Side-chain edits in a nanobody against a Clostridium DUF4116 protein

The starting design was a 125-residue nanobody that sat with all three CDR loops against a mostly helical face of its target, a DUF4116 domain-containing protein from Clostridium. Nothing was measured, and every structure and outcome described here is a computed prediction.

Target sequence, possibly a single domain of the protein: MEENLNIIQKDPYFIKNIDNPTDEMCLCAVRNAWNAVKFIKNPSMEVMEEAVKNRGWALQFIKLPPYEIQKLAIQRDADSIRYLREPSLELQLMAVQRDWSVLKYIENPFLEVEKVAINKNEEAMRYITNLNEEKLRVFVVENIKIVKYIDEYNKKQLLDTIQFKLGEENVDNKYVIDFIECEALKFNRVKFIHKHGSKKAKQILVDYKLGT

Starting nanobody: QVQLQESGGGLVQAGGSLRLSCTTSGFTFLISVVSWFRQAPGEEREFVGAIRRTAPATYYADSVKGRFTISRDNAKNTFYLQMNSLKTEDTAVYYCAAIINAASRDFDESQVNYWGQGTQVTVSS

A model of the two together, with the target as the first chain:
Amino acid sequence: MEENLNIIQKDPYFIKNIDNPTDEMCLCAVRNAWNAVKFIKNPSMEVMEEAVKNRGWALQFIKLPPYEIQKLAIQRDADSIRYLREPSLELQLMAVQRDWSVLKYIENPFLEVEKVAINKNEEAMRYITNLNEEKLRVFVVENIKIVKYIDEYNKKQLLDTIQFKLGEENVDNKYVIDFIECEALKFNRVKFIHKHGSKKAKQILVDYKLGT
Amino acid sequence: QVQLQESGGGLVQAGGSLRLSCTTSGFTFLISVVSWFRQAPGEEREFVGAIRRTAPATYYADSVKGRFTISRDNAKNTFYLQMNSLKTEDTAVYYCAAIINAASRDFDESQVNYWGQGTQVTVSS
């Protein structure tokens, strides 16, 4: 008993050679090597928890993981979502909130998940599938910089949506500054703000000009 | 712009049921979440529940869980709050609210972009 624990502490993969190991042996193994869970046939809840808290990637070795284990794995390592066949909306949001680039591992993501990734980084556009005019309008409200990834679009509908966003009384500084600096928009952006912007957007423009 | 209009409030006996509607208009494609809030006289406004516009996820405050159900009809841009097993402490003005950015499950009123006018629900004993 005690001798096996000493061996497992030094060589966690020794657990492979033990028939019906105790939970104490399994916990010792996964605490010292997260991927030792691969050799544990029916891990207890505690063993699974310890393995994924050590490294979320342990999820790949757990058959039919309970939802809490999926959640803990993604909390530890957002890219652990790649080991889930059909992750829930909440797990997709959790993963992309932590690391927008894991969107590439999610097949058929919910629009809300795509919006979070786009808001965090316009490069997420590379991972968008089934792009249409409605999605483009949603994404340009989240992040004006996505326009550099668009080859063709309904210019009137897109500009109406940008006008809506710039006309908001509570428009954020970052959005307005990003719009001013967005050279992919091939028109007079300063004039656009003067004509269509809210009082706040116009003030942000003034402050931008004074600081540059 | 996004506009919201509640309807269906009124007087109901304790133990009864009532269904509220929230009709949305304008740039409705921007809505990520529709939330319901309520405010009793002399109290702070509190979260009741929420539904995502384009995903099958609903959320409820513990005080209403199992009694209230939120649903939607996206073709009509309308959201519903079905209130069953009503109690006198459910008496409040009920508001629907639209949230554009839905990155978080924290649906407190600081996240709200657009509010409805409110509808009175009164539960008599």
């Amino acid at each position: 008993m005690e001798e096996n624990l000493n061996i497992i502490q030094k060589d966690p993969y020794f657990i492979k050679n033990i028939d019906n190991p105790t939970d104490e042996m399994c916990l010792c193994a996964v605490r010292n090597a997260w991927n030792a869970v691969k050799f544990i046939k029916n891990p207890s809840m505690e063993v699974m928890e310890e393995a994924v808290k050590n490294r979320g990637w342990a999820l790949q070795f757990i058959k039919l993981p309970p939802y809490e284990i999926q959640k803990l794995a993604i909390q530890r390592d957002a890219d652990s979502i790649r080991y889930l066949r059909e992750p829930s909306l909440e797990l997709q949001l959790m993963a992309v909130q932590r690391d927008w680039s894991v969107l590439k591992y999610i097949e058929n993501p919910f629009l809300e998940v795509e919006k979070v990734a786009i808001n965090k980084n316009e490069e997420a556009m590379r991972y968008i599938t089934n792009l249409n005019e409605e999605k483009l309008r949603v994404f340009v409200v989240e992040n004006i910089k996505i326009v550099k990834y668009i080859d063709e679009y309904n210019k009137k509908q897109l500009l109406d949506t940008i006008q809506f966003k710039l006309g908001e009384e509570n428009v954020d500084n970052k959005y307005v500054i990003d719009f001013i600096e967005c050279e992919a928009l091939k028109f007079n952006r300063v004039k656009f703000i003067h004509k269509h912007g809210s009082k706040k957007a116009k003030q942000i423009l003034v402050d931008y000009k004074l600081g540059t | 712009q996004v506009q919201l209009q509640e309807s269906g409030g009124g007087l109901v006996q304790a133990g009864g049921s009532l269904r509220l509607s929230c009709t949305t208009s304008g740039f409705t494609f921007l809505i990520s979440v529709v939330s319901w809030f309520r405010q009793a006289p002399g109290e702070e406004r509190e979260f009741v529940g929420a539904i995502r516009r384009t995903a099958p996820a609903t959320y409820y405050a513990d005080s209403v869980k199992g009694r209230f159900t939120i649903s939607r009809d996206n073709a009509k841009n309308t959201f519903y709050l079905q209130m069953n097993s009503l109690k006198t402490e459910d008496t409040a003005v009920y508001y629907c609210a639209a949230i554009i950015n839905a990155a978080s499950r924290d649906f407190d009123e600081s996240q709200v972009n657009y509010w409805g006018q409110g509808t009175q629900v009164t539960v008599s004993s």

Residues are numbered sequentially along each chain, without an antibody scheme. In CDR1, Phe27, Phe29 and Leu30 covered a target patch that included Arg137, Val138, Val141 and Phe164. CDR2 lay against target Leu89, Glu90, Phe110 and Glu112. CDR3 met target Lys115 and Val116, while its Arg105 formed a salt bridge with target Glu90 and its Tyr114 hydrogen-bonded to target Glu168. Each variant was built on and compared with the best design so far, called the baseline.

The first variant combined Leu30Thr in CDR1 with Pro56Leu in CDR2. Leu30 had nestled against target Val138, Val141 and Phe164, and Pro56 against target Phe110. This form of the binder was predicted to grip the target less tightly. It could not be placed reliably, so its contacts were unknown. A small polar threonine may have suited the greasy patch poorly, or the loop may have needed its rigid proline.

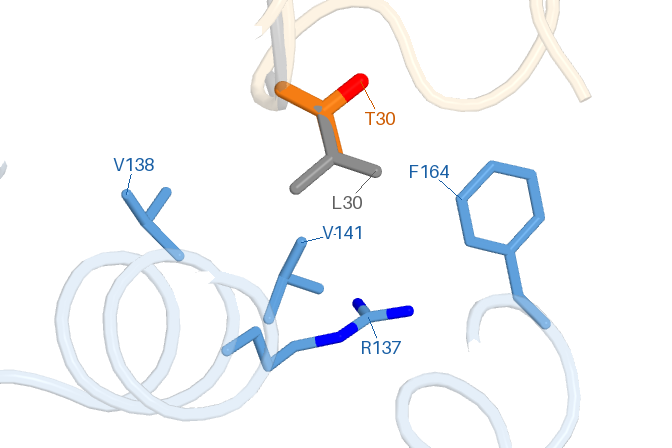
Leu30Thr, overlaid on the earlier pose, with the old side chain gray, the new one orange and target Arg137, Val138, Val141 and Phe164 blue. Throughout, dashed lines are the polar contacts of just the one model drawn; a bond that most other predictions lack is treated as absent in the text.

Asn101Phe replaced a CDR3 residue that had no consistent contact with the target. With this edit in place, predicted binding fell. No dependable pose emerged, leaving no contacts to explain the drop.

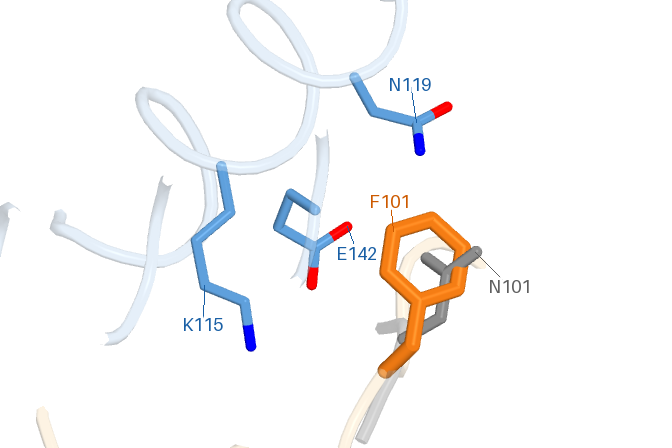
Asn101Phe with target Lys115, Asn119 and Glu142.

The binder was next altered by Ile100Phe, at a CDR3 position whose backbone hydrogen-bonded to target Lys115. Its modelled grip tightened greatly, and the variant became the baseline. Phe100 kept the backbone bond and set its ring against target Phe164, while binder Leu30 gained a backbone hydrogen bond to target Lys115. The ring probably reached a nonpolar surface that isoleucine could not, and may have helped CDR1 settle.

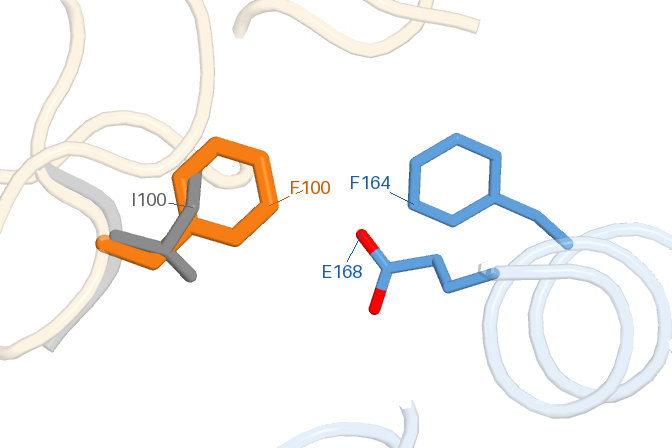
Ile100Phe with target Phe164 and Glu168.

Arg52Phe in CDR2 was then paired with Asn101Phe. Arg52 had rested on target Leu89 and Glu112, and Asn101 still lacked a steady partner. Predicted binding surpassed that of the baseline, and both edits were carried forward. Phe52 touched the same residues as the arginine, and Phe101 now met target Val116, Asn119 and Glu142, although binder Ala102 lost contact with target Glu112 and Lys115. Burying more nonpolar surface may have helped, but neither edit could be credited separately. Since Asn101Phe alone had hurt the starting design, either its effect depended on its surroundings or Arg52Phe outweighed it.

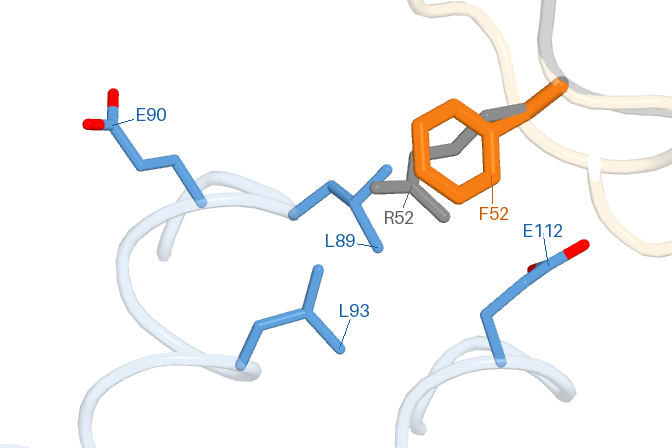
Arg52Phe with target Leu89, Glu90, Leu93 and Glu112.

Phe100His and Asn113Asp came together in CDR3, where Phe100 lay against target Phe164 and Asn113 only grazed target Asn170. The prediction was a far looser binder than the baseline. His100 kept the backbone bond to target Lys115 but lost Phe164, and Asp113 remained marginal. Binder Tyr114 also parted from target Phe164, and binder Phe27 from target Asp160. These losses suggested that the smaller, more polar ring was a poor substitute, though the aspartate may have contributed.

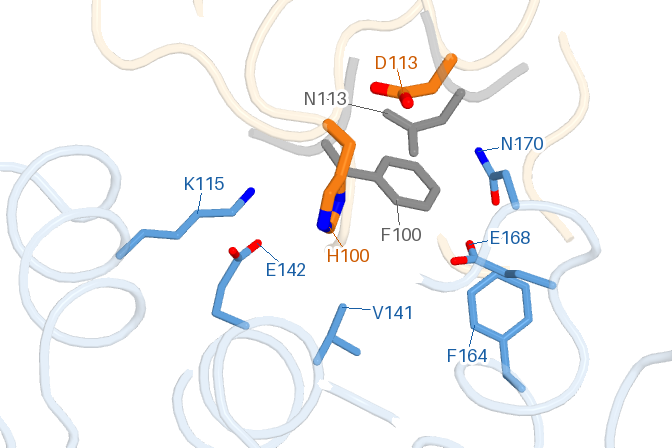
Phe100His and Asn113Asp with target Lys115, Val141, Glu142, Phe164, Glu168 and Asn170.

Phe27Ile and Phe52Lys replaced two rings, the first touching target Asp160 and Phe164 and the second target Leu89 and Glu112. This form was expected to grip far less tightly, and its position on the target was uncertain. Losing a broad aromatic surface in either loop could have been responsible.

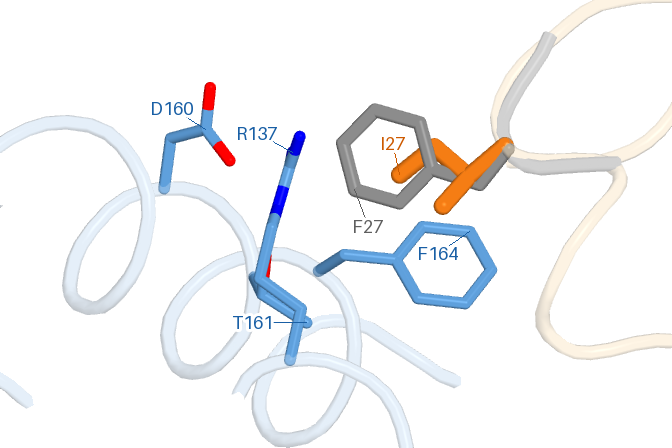
Phe27Ile, overlaid on the earlier pose, with target Arg137, Asp160, Thr161 and Phe164.

Phe100Val put a short, branched side chain where the ring had met target Phe164. With valine in place, computed binding fell sharply. The backbone bond to target Lys115 survived, but neither Val100 nor binder Tyr114 rested on target Phe164, and binder Phe27 left target Asp160. As with the original isoleucine, being hydrophobic was apparently not enough.

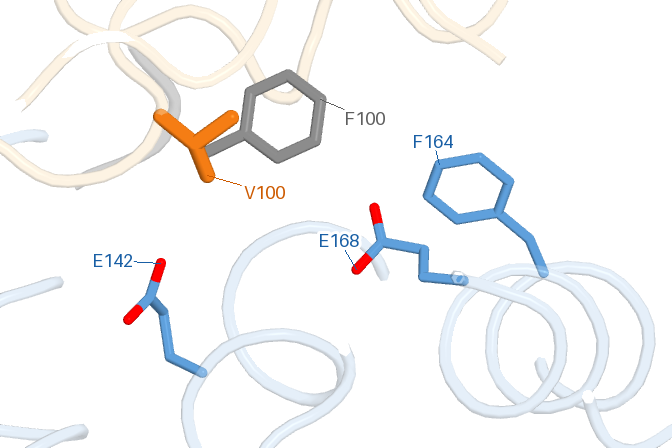
Phe100Val with target Glu142, Phe164 and Glu168.

The binder was also altered by Phe100Ala, which exchanged the ring beside target Phe164 for a methyl group. Its predicted grip loosened. The same contacts disappeared as with valine, while binder Phe29 picked up target Val138. The missing ring was the likely cause, though the contacts did not clearly explain why alanine cost less than valine.

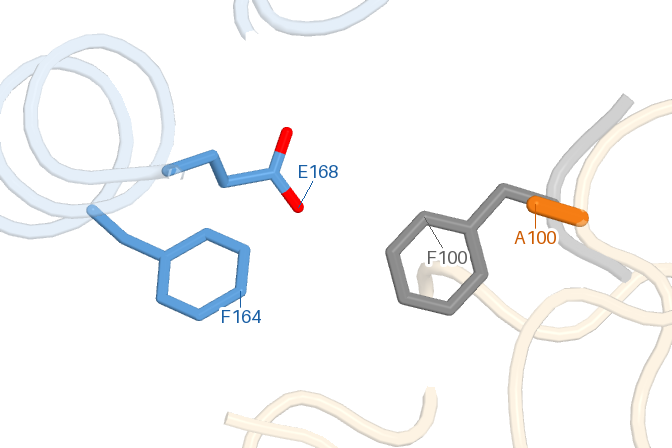
Phe100Ala with target Phe164 and Glu168.

Phe29Leu changed a CDR1 residue that leaned on target Glu134 and Arg137. Modelled binding trailed that of the baseline. Leu29 held Glu134 but lost Arg137. Binder Phe27 traded target Asp160 for Arg137, binder Ala55 gained target Leu89, and binder Tyr114 lost its hydrogen bond to target Glu168. A flat ring can lie along an arginine side chain, which leucine probably did less well.

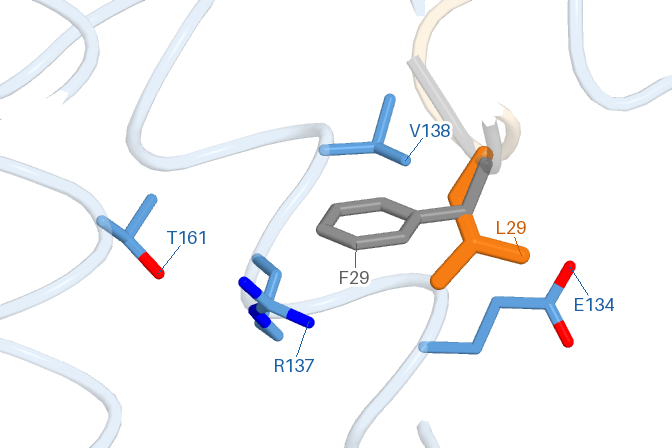
Phe29Leu with target Glu134, Arg137, Val138 and Thr161.

Phe29Leu was then combined with Phe100Asp, changing both the ring on target Glu134 and Arg137 and the ring on target Phe164. This variant was predicted to be much looser than the baseline. Leu29 touched target Glu134 and Val138. Asp100 kept the backbone bond, lost target Phe164 and brought a negative charge close to target Glu168, and several contacts shifted elsewhere. Repulsion plausibly added to the cost of removing the rings.

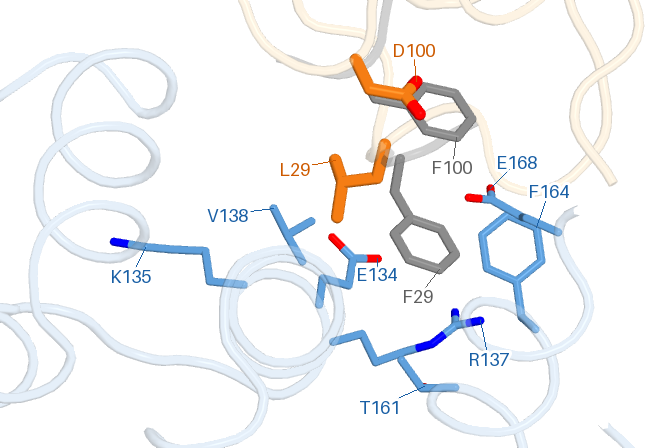
Phe29Leu and Phe100Asp with target residues including Glu134, Arg137, Val138, Phe164 and Glu168.

Ala103Val enlarged a CDR3 residue that touched target Gln97 in the baseline. The valine form was predicted to grip about as tightly and was not carried forward. Val103 reached target Val116 as well as Gln97, and binder Phe27 gained target Thr161. There seemed to be room for a slightly larger side chain, but little reward for filling it.

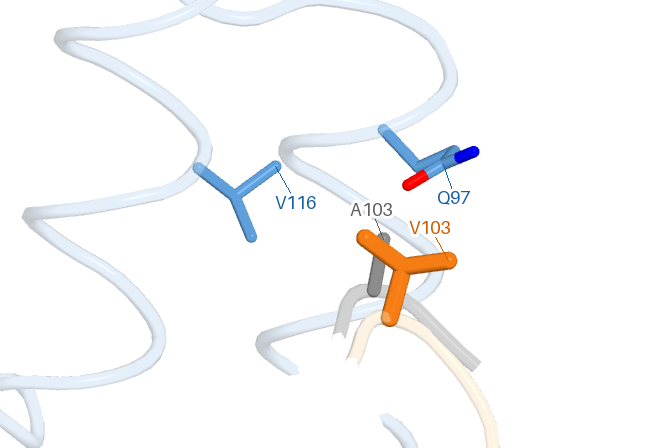
Ala103Val with target Gln97 and Val116.

Ser32Arg replaced the CDR1 serine that hydrogen-bonded to target Lys115. With arginine in place, predicted binding fell steeply, and no trustworthy pose was obtained. A long, positive side chain would probably have crowded this spot and repelled the lysine, besides giving up the serine's bond.

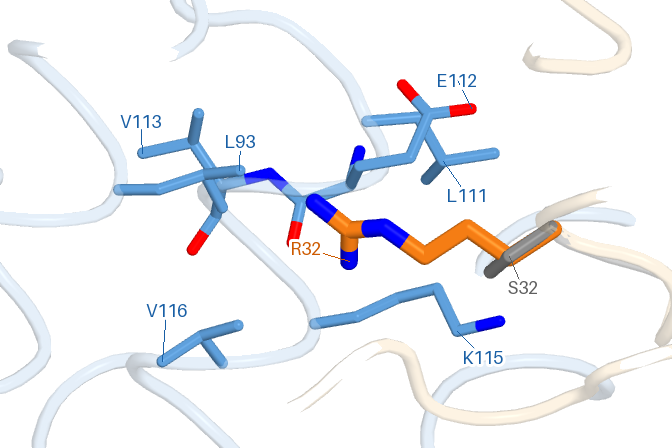
Ser32Arg, overlaid on the earlier pose, with target Leu93, Leu111, Glu112, Val113, Lys115 and Val116.

The binder was next altered by Phe101Leu, where the ring had contacted target Val116, Asn119 and Glu142. Its computed grip tightened, and this variant became the baseline. Leu101 retained those partners and also pressed against target Lys115. Leucine may have fitted beside the hydrocarbon stem of the lysine more easily than a rigid ring did.

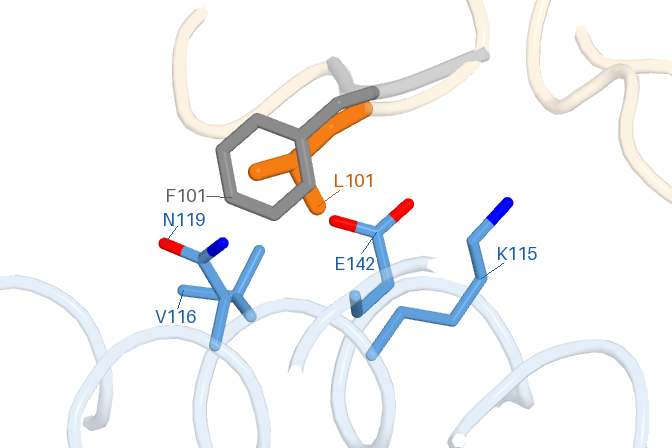
Phe101Leu with target Lys115, Val116, Asn119 and Glu142.

Thr54Ser removed a methyl group from a CDR2 residue that hydrogen-bonded to target Glu112. Predicted binding resembled that of the baseline, and threonine was retained. Ser54 only brushed Glu112, which suggested that the hydrogen bond had contributed little.

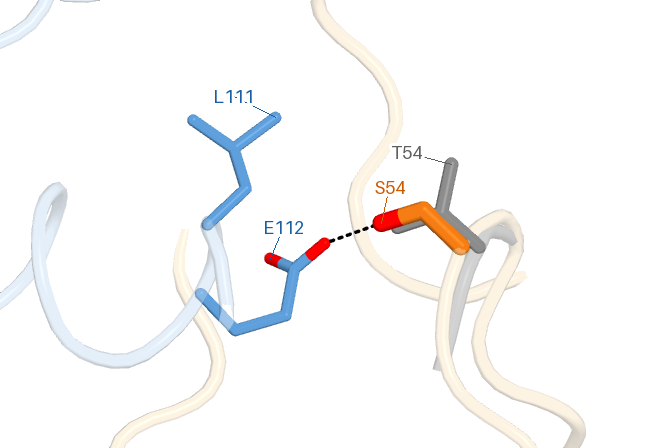
Thr54Ser with target Leu111 and Glu112.

Phe100Gly removed the side chain that lay against target Phe164. The expected result was a much looser binder. Gly100 still bonded to target Lys115 through its backbone but no longer reached Phe164. Binder Leu30 lost target Val138, and binder Arg105 came near the like charge of target Lys71. The absent ring probably mattered most, perhaps along with a more flexible loop.

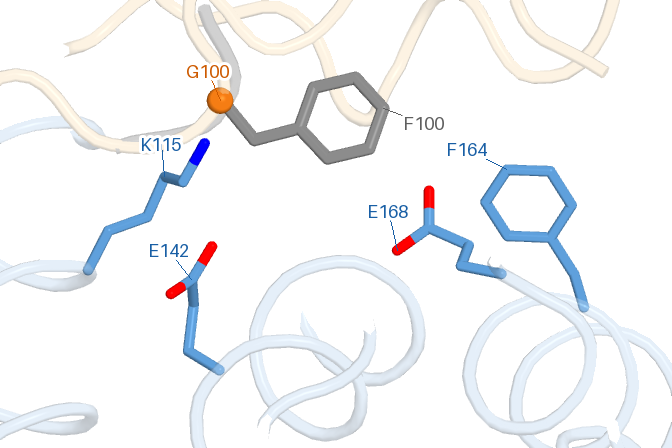
Phe100Gly with target Lys115, Glu142, Phe164 and Glu168.

Phe29Trp enlarged the ring resting on target Glu134 and Arg137. This form was predicted to grip less tightly. Trp29 made only glancing contact with target Arg137 and Val138. Taken with the leucine result, this suggested that the site suited the particular size and shape of phenylalanine.

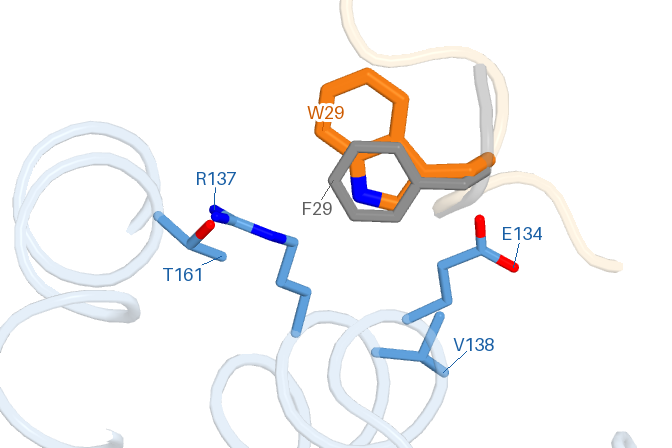
Phe29Trp with target Glu134, Arg137, Val138 and Thr161.

The best design overall was the Phe101Leu variant, which differed from the start by Arg52Phe, Ile100Phe and Asn101Leu. Its interface was modelled with confidence, and its predicted binding was far better than that of the starting design.

Final nanobody: QVQLQESGGGLVQAGGSLRLSCTTSGFTFLISVVSWFRQAPGEEREFVGAIFRTAPATYYADSVKGRFTISRDNAKNTFYLQMNSLKTEDTAVYYCAAIFLAASRDFDESQVNYWGQGTQVTVSS

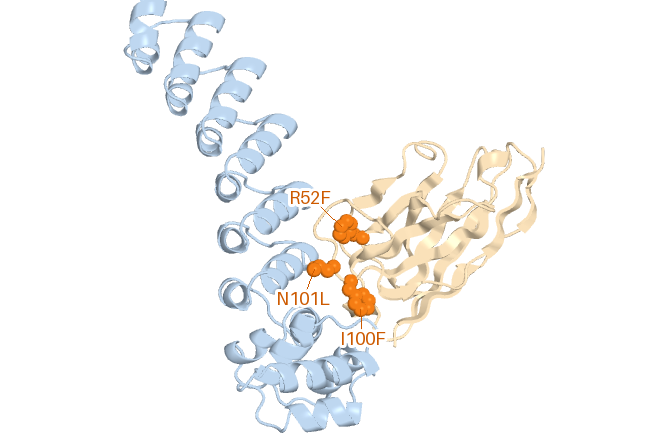
The whole final complex, with the target pale blue, the binder pale orange and the side chains that differ from the start as orange spheres.

Above all, the predictions favored phenylalanine at binder position 100, against target Phe164, which binder Phe27, Leu30 and Tyr114 also touched. The backbone bond from position 100 to target Lys115 persisted with every residue tried, so the preference appeared to lie in the side chain. They also favored leucine at 101 beside target Lys115 and Val116, phenylalanine at 29 along target Glu134 and Arg137, and a small hydrogen-bonding serine at 32. Support for binder Phe27, Leu30, Phe52 and Pro56 came only from paired edits, while positions 54 and 103 tolerated conservative changes. The predictions argued against aliphatic, small or polar residues at 100, including an acid near target Glu168, against leucine or tryptophan at 29, and against a bulky positive residue at 32 next to target Lys115.